The target is an RNA polymerase sigma-70 factor of the ECF subfamily, from Sunxiuqinia.

Target sequence: MAEVAKGDLKAYRYLFDHHFADLCNFLLIYLHDRNLAEELALDIFAYVWEKREDIAIKSSFRNYLYTAAKNQAVSHFRKQQKHFFTDLGIEAPDAVDPISAEYILENEELQQMINNAIDSLPAQSKRIYQMAWEQNLSYKEIANELGLSVKTVENHVGIALRKLREKLRPYYKQIFVFWMISNFF

Starting minibinder sequence: SERRERLAEAIRDYRVLYDVFSDEAEEIVEEQGDDPDAKRKVRLLLTMAESFYKNYRRPQDEFNEVVREEN

In silico complex, binder last:
Amino acid sequence: MAEVAKGDLKAYRYLFDHHFADLCNFLLIYLHDRNLAEELALDIFAYVWEKREDIAIKSSFRNYLYTAAKNQAVSHFRKQQKHFFTDLGIEAPDAVDPISAEYILENEELQQMINNAIDSLPAQSKRIYQMAWEQNLSYKEIANELGLSVKTVENHVGIALRKLREKLRPYYKQIFVFWMISNFF
Amino acid sequence: SERRERLAEAIRDYRVLYDVFSDEAEEIVEEQGDDPDAKRKVRLLLTMAESFYKNYRRPQDEFNEVVREEN
């Protein structure tokens, strides 16, 4: 990739020859249209050449390409499903810049978001919420174990869910894109 | 084991997302139930929640298999 950034056309063609078919096949699985898959893959490689001096590759070039492919697929899906993005107040990734970190979550980033949200819970609400899902306990079982009423347990679960919503809502755009990628790839 | 920990974390993450999106949809129904825009938003949130449910069920089934094999 460093050679491509310096304008080495042979390095660019080498990357094209080694990745283009796989990138098309990846897009085809999602898009179900070979001509569109080829067009978007070509658009990605054209963007790499045009912006070669400005592109910051933080991981492997393969990861860069597949992130770009996911962004293009989401942008295309948004055009067909405009109400989804409008209903959530989400703007689709810019098709001109197929790599926008703003919308792409990795599994580790999602995990950290979830950890932070859970850690923000009040201590007893956190305990009760974790008992419900970690130990698979009913609210009656939790109430018996903690010496609380079932109503009190229900109230703590409500507090936990409200707080989790508040902490995660700023990230709904990224979670929505993560969901789209996970379900369509 | 490392595999067991990885599966447990995935189960937790998808479970939290399922709970959060289901709860958001319920709040919208209670507050805005007749509004057509609210109904579309609820449908999207429930579609996402159902998907997260399936994703945590799949890791949970795999986790149960790993535990059974280790015993």

All structures and changes in binding here are computed predictions, unconfirmed by experiment.

## Trial 1

We begin with D19Y/V20L/T47K, which gives a predicted loss, so the starting sequence remains our working design. On the binder's first helix, Asp19 hydrogen-bonds to target Tyr129; tyrosine gives up that bond and lies against target Trp133. Binder Leu20 loses valine's contact with target Tyr172, and on the second helix, Lys47 leaves target Trp179 for Ile90. Any of these could contribute.

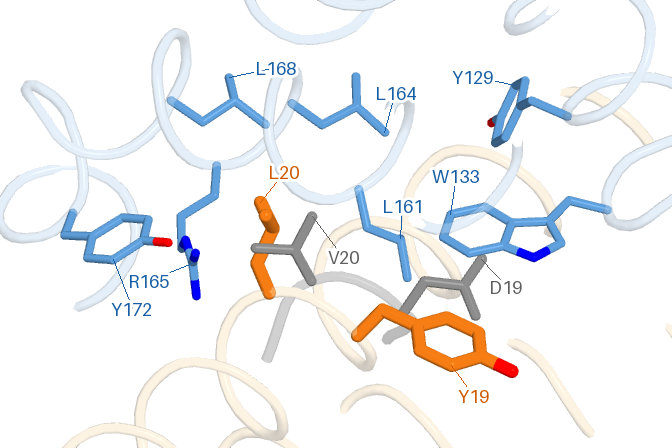
V20L and D19Y, with old side chains in gray, new ones in orange, and target residues including Tyr129, Trp133 and Tyr172 in blue. The close-ups each come from a single predicted structure, whose polar contacts are dashed; the text goes by what most predictions agree on, which may be fewer bonds.

## Trial 2

R12D/V16E/L44N brings a large predicted loss and is dropped. In the working design, binder Arg12 and Val16 cover target Ile114, while Leu44 sits among target Phe84, Leu88 and Phe176. The variant cannot be placed reliably on the target. Plausibly, burying charged or polar groups against these hydrophobic surfaces costs them their water and offers little in return.

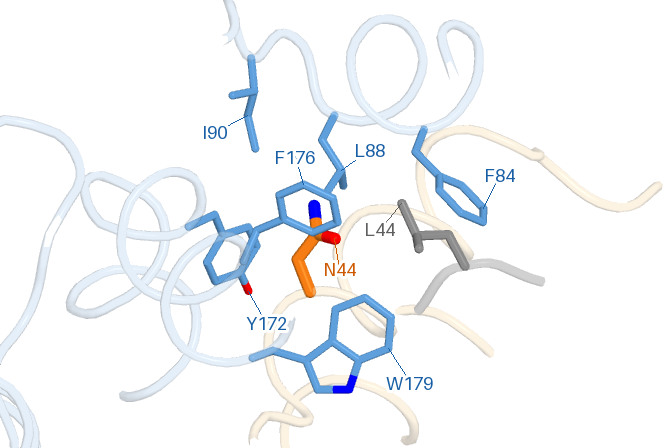
L44N, with the variant overlaid on the earlier design's pose, near target Phe84, Leu88 and Phe176.

## Trial 3

With E9D/E27D/L44F, predicted binding is essentially unchanged, and the working design stays. The binder's shorter acids keep their partners: Asp9 hydrogen-bonds to target Gln111, and Asp27 forms a salt bridge with target Arg165. The binder shifts, however, and its Phe44 finds no lasting contact where leucine had a hydrophobic patch.

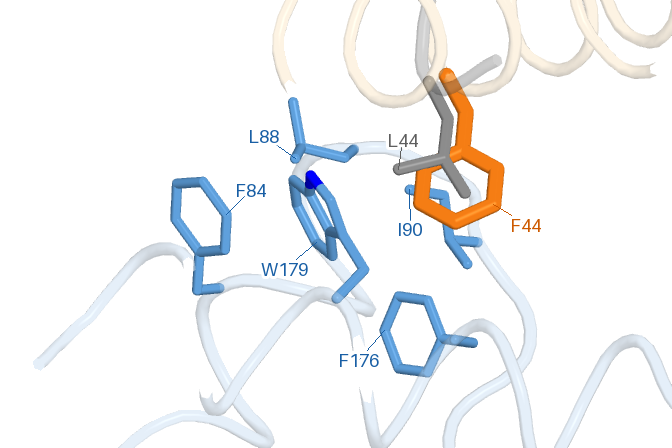
L44F beside target Phe84, Leu88, Phe176 and Trp179.

## Trial 4

D13S/L44F yields a predicted gain and becomes the working design. This time binder Phe44 settles among target Phe77, Gln80, Gln81, Phe84 and Phe176, an aromatic-rich site that should suit a phenyl ring. Binder Ser13 only grazes target Leu110, Gln111 and Ile114, but it removes a charge that lay against Ile114.

Nearby, binder Lys41 gains a salt bridge to target Asp87. Either substitution may help, and trial 3 warns us that how the phenylalanine fits depends on the rest of the sequence.

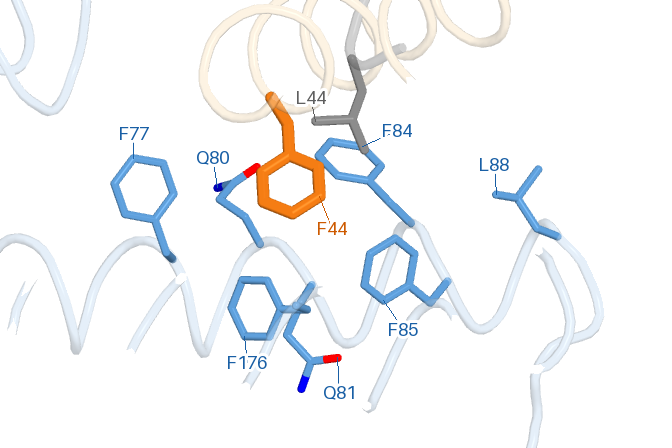
L44F among target Phe77, Gln80, Gln81, Phe84 and Phe176.

## Trial 5

Next comes E27D/D37T, a predicted loss that we set aside. Either acid at binder position 27 pairs with target Arg165. Threonine at 37 removes a negative charge near target Asp87, which sounds helpful. Elsewhere, though, contacts slip, including binder Val20 with target Tyr172 and binder Lys41 with target Phe84. The substituted residues' own contacts do not explain the result.

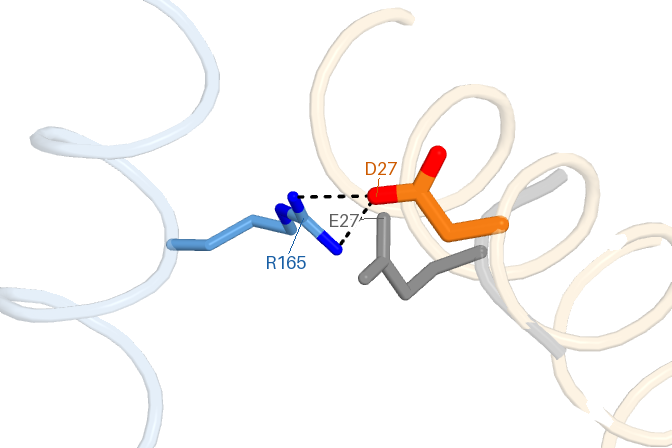
E27D next to target Arg165.

## Trial 6

For L17I/E24T/K41M, the predicted loss is large, and nothing is kept. With no trustworthy model of this complex, we can only look at what is replaced. Binder Leu17 rests against target Leu110, Ile114 and Ile175. Binder Glu24 forms a salt bridge with target Arg169 and a hydrogen bond with Tyr172, and binder Lys41 pairs with target Asp87. Neutral replacements cannot make those salt bridges, and isoleucine's different branching may also fit poorly.

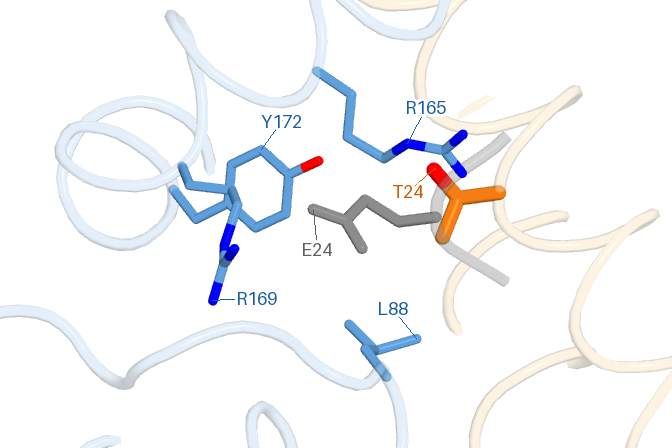
E24T near target Arg165, Arg169 and Tyr172.

## Trial 7

Y14H/R43F/S51E produces a large predicted loss and is discarded. Binder position 14 loses its contact with target Phe178. Binder Phe43 spreads over target residues 29 to 32 and Phe84, but sacrifices arginine's salt bridge to target Asp33. Binder Glu51 still touches target Trp179, without serine's hydrogen bonds to Trp179 and Asn183. The new ring's contacts apparently cannot offset the other changes.

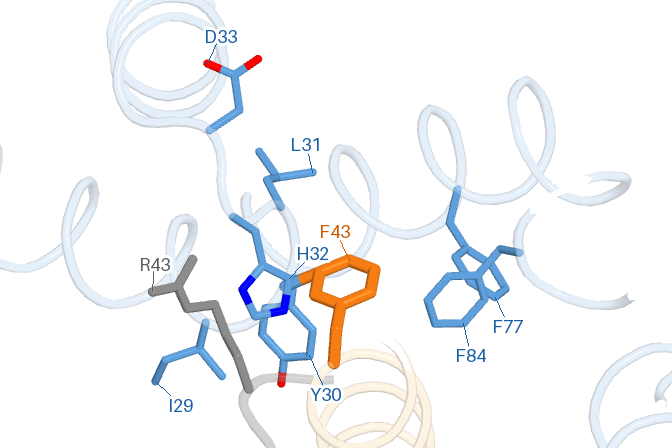
R43F with target Tyr30, Leu31, His32, Asp33 and Phe84.

## Trial 8

A large predicted loss follows E24D/F52Y, so the working design stands. Both substitutions are conservative, yet the variant's placement becomes uncertain. Aspartate may be too short to reach target Arg169 and Tyr172 as binder Glu24 does. Equally, binder Tyr52 adds a hydroxyl where phenylalanine meets the target's hydrophobic Ile175 and Trp179. We cannot separate these possibilities.

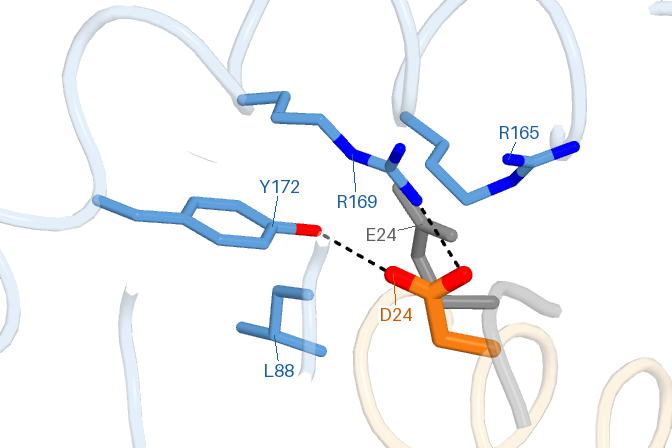
E24D alongside target Arg165, Arg169 and Tyr172.

## Trial 9

R12K/Q32R/Q60R gives a predicted gain, and all three substitutions enter the working design. Binder Lys12 preserves the hydrogen bond to target Asn115 and the contacts with Ile118 and Trp133, and adds target Ile114. Its flexible carbon chain may suit that hydrophobic surface. Binder Glu9 also picks up a hydrogen bond to target Asn115.

Binder Arg32 has no stable partner here, and Arg60 only brushes target Asn136. Lysine is the most visible candidate, but it is never tested alone.

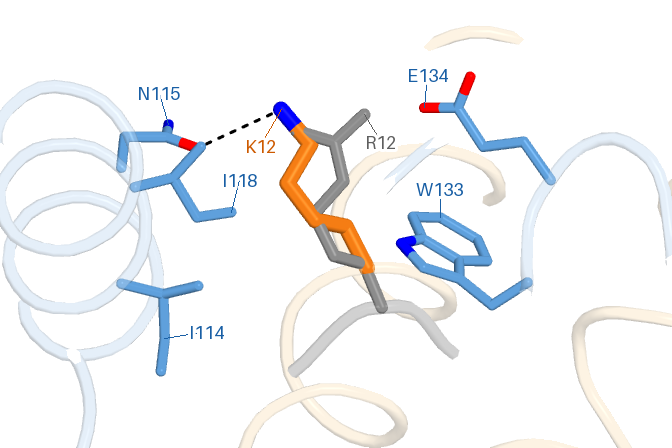
R12K against target Ile114, Asn115, Ile118 and Trp133.

## Trial 10

E24I/I28F/E50R results in a large predicted loss and is not kept. Binder Ile24 still touches target Arg165 and Tyr172, but a hydrocarbon side chain can neither pair with target Arg169 nor hydrogen-bond to the tyrosine. Binder position 28 trades target Phe84 for the charged Asp87, an unlikely partner for phenylalanine, and binder Arg50 makes no consistent contact. The missing polar bonds are a plausible part of the cost.

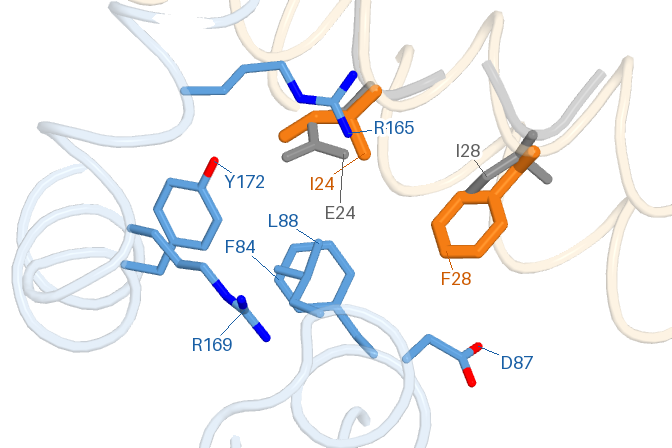
E24I and I28F with target Phe84, Asp87, Arg165, Arg169 and Tyr172.

## Trial 11

From E27D/K41A/P59A we get a predicted gain and a new working design. Binder Asp27 lies against target Arg165 and keeps that salt bridge, though not the one to Arg169, while binder Glu24 now pairs with both arginines. Binder Ala41 gives up lysine's salt bridge to target Asp87, but binder Asp37 also stops crowding that like charge. Binder position 59 stays out of steady contact.

A better overall arrangement of charges may be responsible. Since E27D also appears in trials 3 and 5 without a gain, we cannot credit it alone.

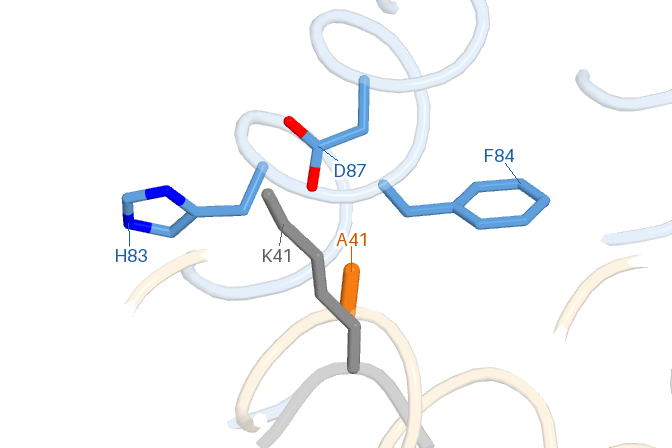
K41A beside target His83, Phe84 and Asp87.

## Trial 12

D37N/R40E/S51H leaves predicted binding about level and is not adopted. Binder His51 loses serine's hydrogen bonds but lies against target Trp179, Ser182 and Asn183, perhaps compensating with its ring. Binder Asn37 and Glu40 only skim the target around His83, and arginine's firmer contact with target Gln80 fades at no evident net cost.

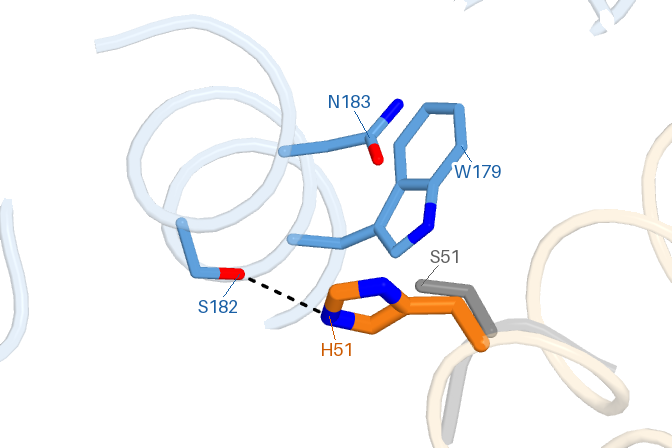
S51H by target Trp179, Ser182 and Asn183.

## Trial 13

The outcome of V16L/L17V/Y56V is a predicted loss, so we keep the working design. Binder Leu16 reaches the same target residues as valine, gaining no partner for its extra bulk. The shorter binder Val17 loses target Leu110 and hardly reaches Ile114 and Ile175, while binder Val56 loses tyrosine's contact with target Trp133. Thinner coverage of these hydrophobic surfaces is a likely explanation.

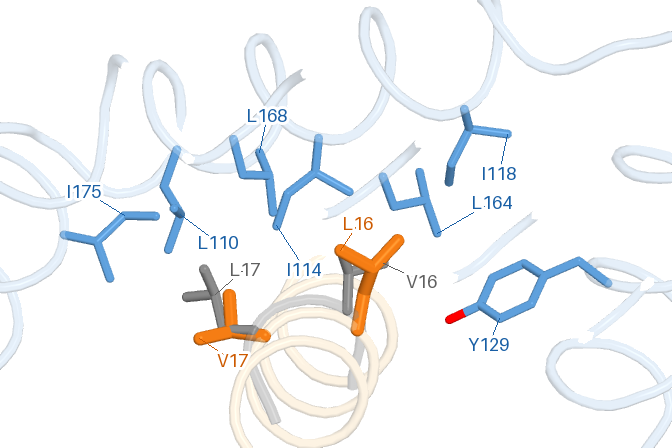
V16L and L17V among target Leu110, Ile114, Ile118, Tyr129 and Ile175.

## Trial 14

V16L/E24I/S51I shows a large predicted loss and is dropped. No dependable bound arrangement emerges. Isoleucines cannot reproduce the polar bonds from binder Glu24 to target Arg165, Arg169 and Tyr172, or from binder Ser51 to target Trp179 and Asn183. Leucine may also crowd the site that binder Val16 fills.

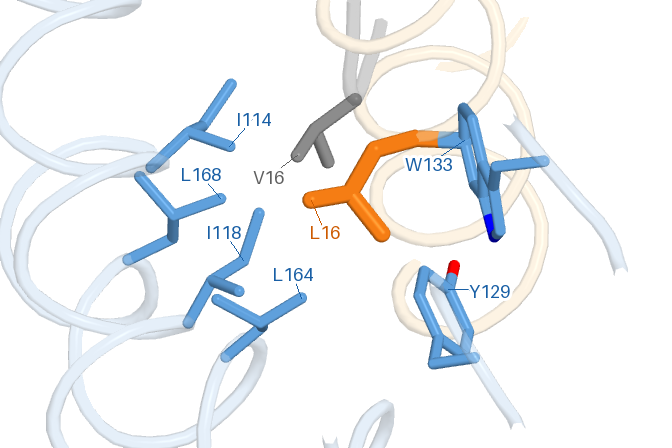
V16L near target Ile114, Ile118, Tyr129 and Leu164.

## Trial 15

With E9D/E24H/R43L there is no appreciable predicted change, and the working design stays. Binder His24 loses the salt bridges but keeps the hydrogen bond to target Tyr172. Binder Asp9 loses its bond to target Asn115, and binder Leu43 exchanges the pairing with target Asp33 for contact with His32. Compared with isoleucine in trial 10, histidine suggests that reaching the tyrosine with a hydrogen bond may matter more than charge.

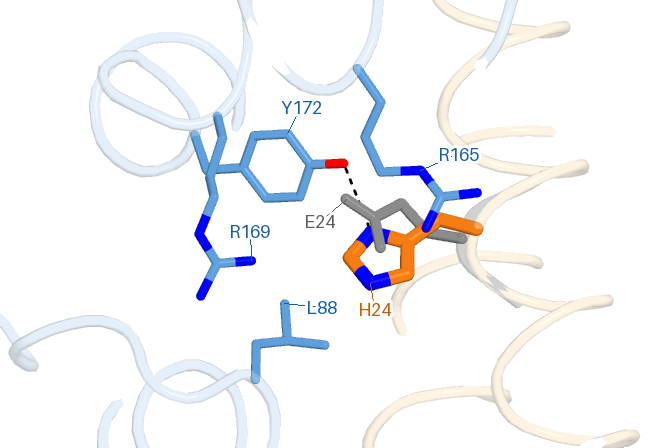
E24H with target Arg165, Arg169 and Tyr172.

## Trial 16

V16L/R40N/M48L leads to a predicted loss and is set aside. Here binder Leu16 loses valine's contact with target Tyr129, and binder Asn40 no longer reaches target Gln80. Binder Met48 spans target Phe176 and Trp179, whereas leucine touches only the tryptophan. Methionine's longer, flexible chain may be better at bridging the two rings.

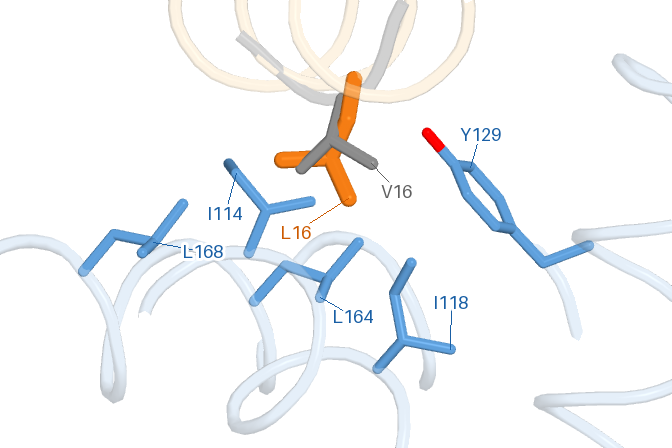
V16L beside target Ile114, Ile118, Tyr129 and Leu164.

## Trial 17

A10L/E24K/R40E comes out as a predicted loss and is not carried forward. Binder Lys24 leaves target Arg165, Arg169 and Tyr172, presumably repelled by the arginines, and turns to target Leu88 and the backbone of Asp87. Binder position 10 still only grazes target Gln111, and binder Glu40 has no regular partner. Because R40E is tolerated in trial 12, suspicion falls mainly on the lysine.

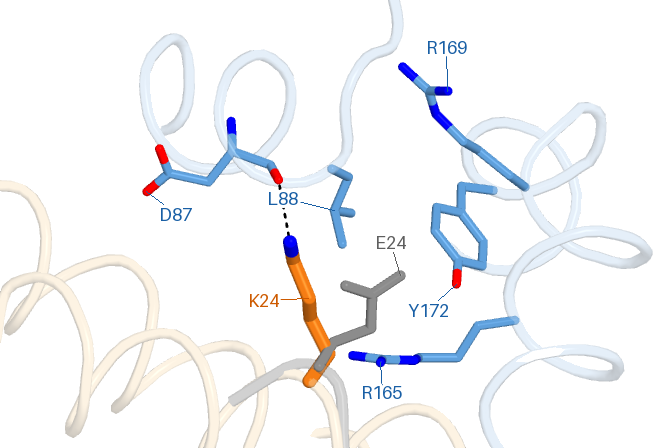
E24K with target Asp87, Leu88, Arg165, Arg169 and Tyr172.

## The resulting design

The best design is the one from trial 11. It carries R12K/D13S/E27D/Q32R/K41A/L44F/P59A/Q60R, with a large predicted gain over the start and a confidently modelled interface. In this model, binder Arg32 pairs with target Asp87, and binder Arg60 hydrogen-bonds to the backbone of target Trp133.

Final sequence: SERRERLAEAIKSYRVLYDVFSDEAEDIVEERGDDPDAKRAVRFLLTMAESFYKNYRRARDEFNEVVREEN

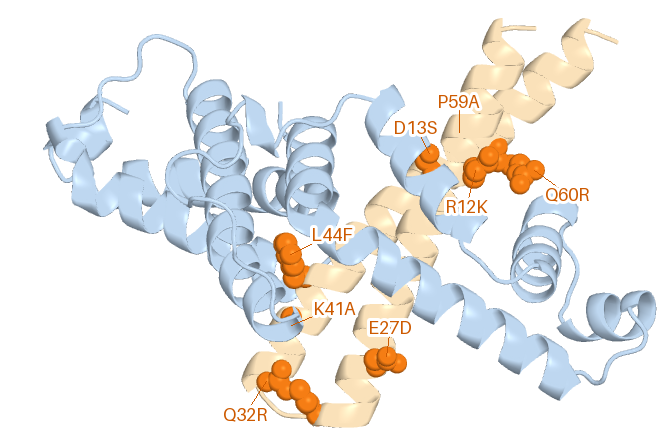
The whole final complex, with the target in pale blue, the binder in pale orange, and side chains that differ from the start as orange spheres.

## What this target wants

Every trial combines substitutions, so preferences at single positions are inferences. On the binder's first helix, the predictions favor hydrophobic Val16, Leu17, Val20 and Phe21 against the target surface around Ile114, Leu164, Tyr172 and Ile175. Alongside them, they favor lysine at binder position 12, a small neutral residue at 13, and Asp19 bonding to target Tyr129. Binder acids at 23, 24 and 27 surround target Arg165, and position 24 appears to need a side chain that can hydrogen-bond to target Tyr172.

On the second helix, the predictions favor binder Phe44 seated among target Phe77, Phe84 and Phe176, with binder Thr47, Met48, Ser51 and Phe52 around target Trp179, and binder Tyr56 against target Trp133. Histidine appears tolerable at binder position 24 or 51.

The predictions argue against putting charged or polar groups into the binder's hydrophobic contacts, enlarging Val16, shrinking Leu17, or making position 24 shorter, purely hydrophobic or positively charged.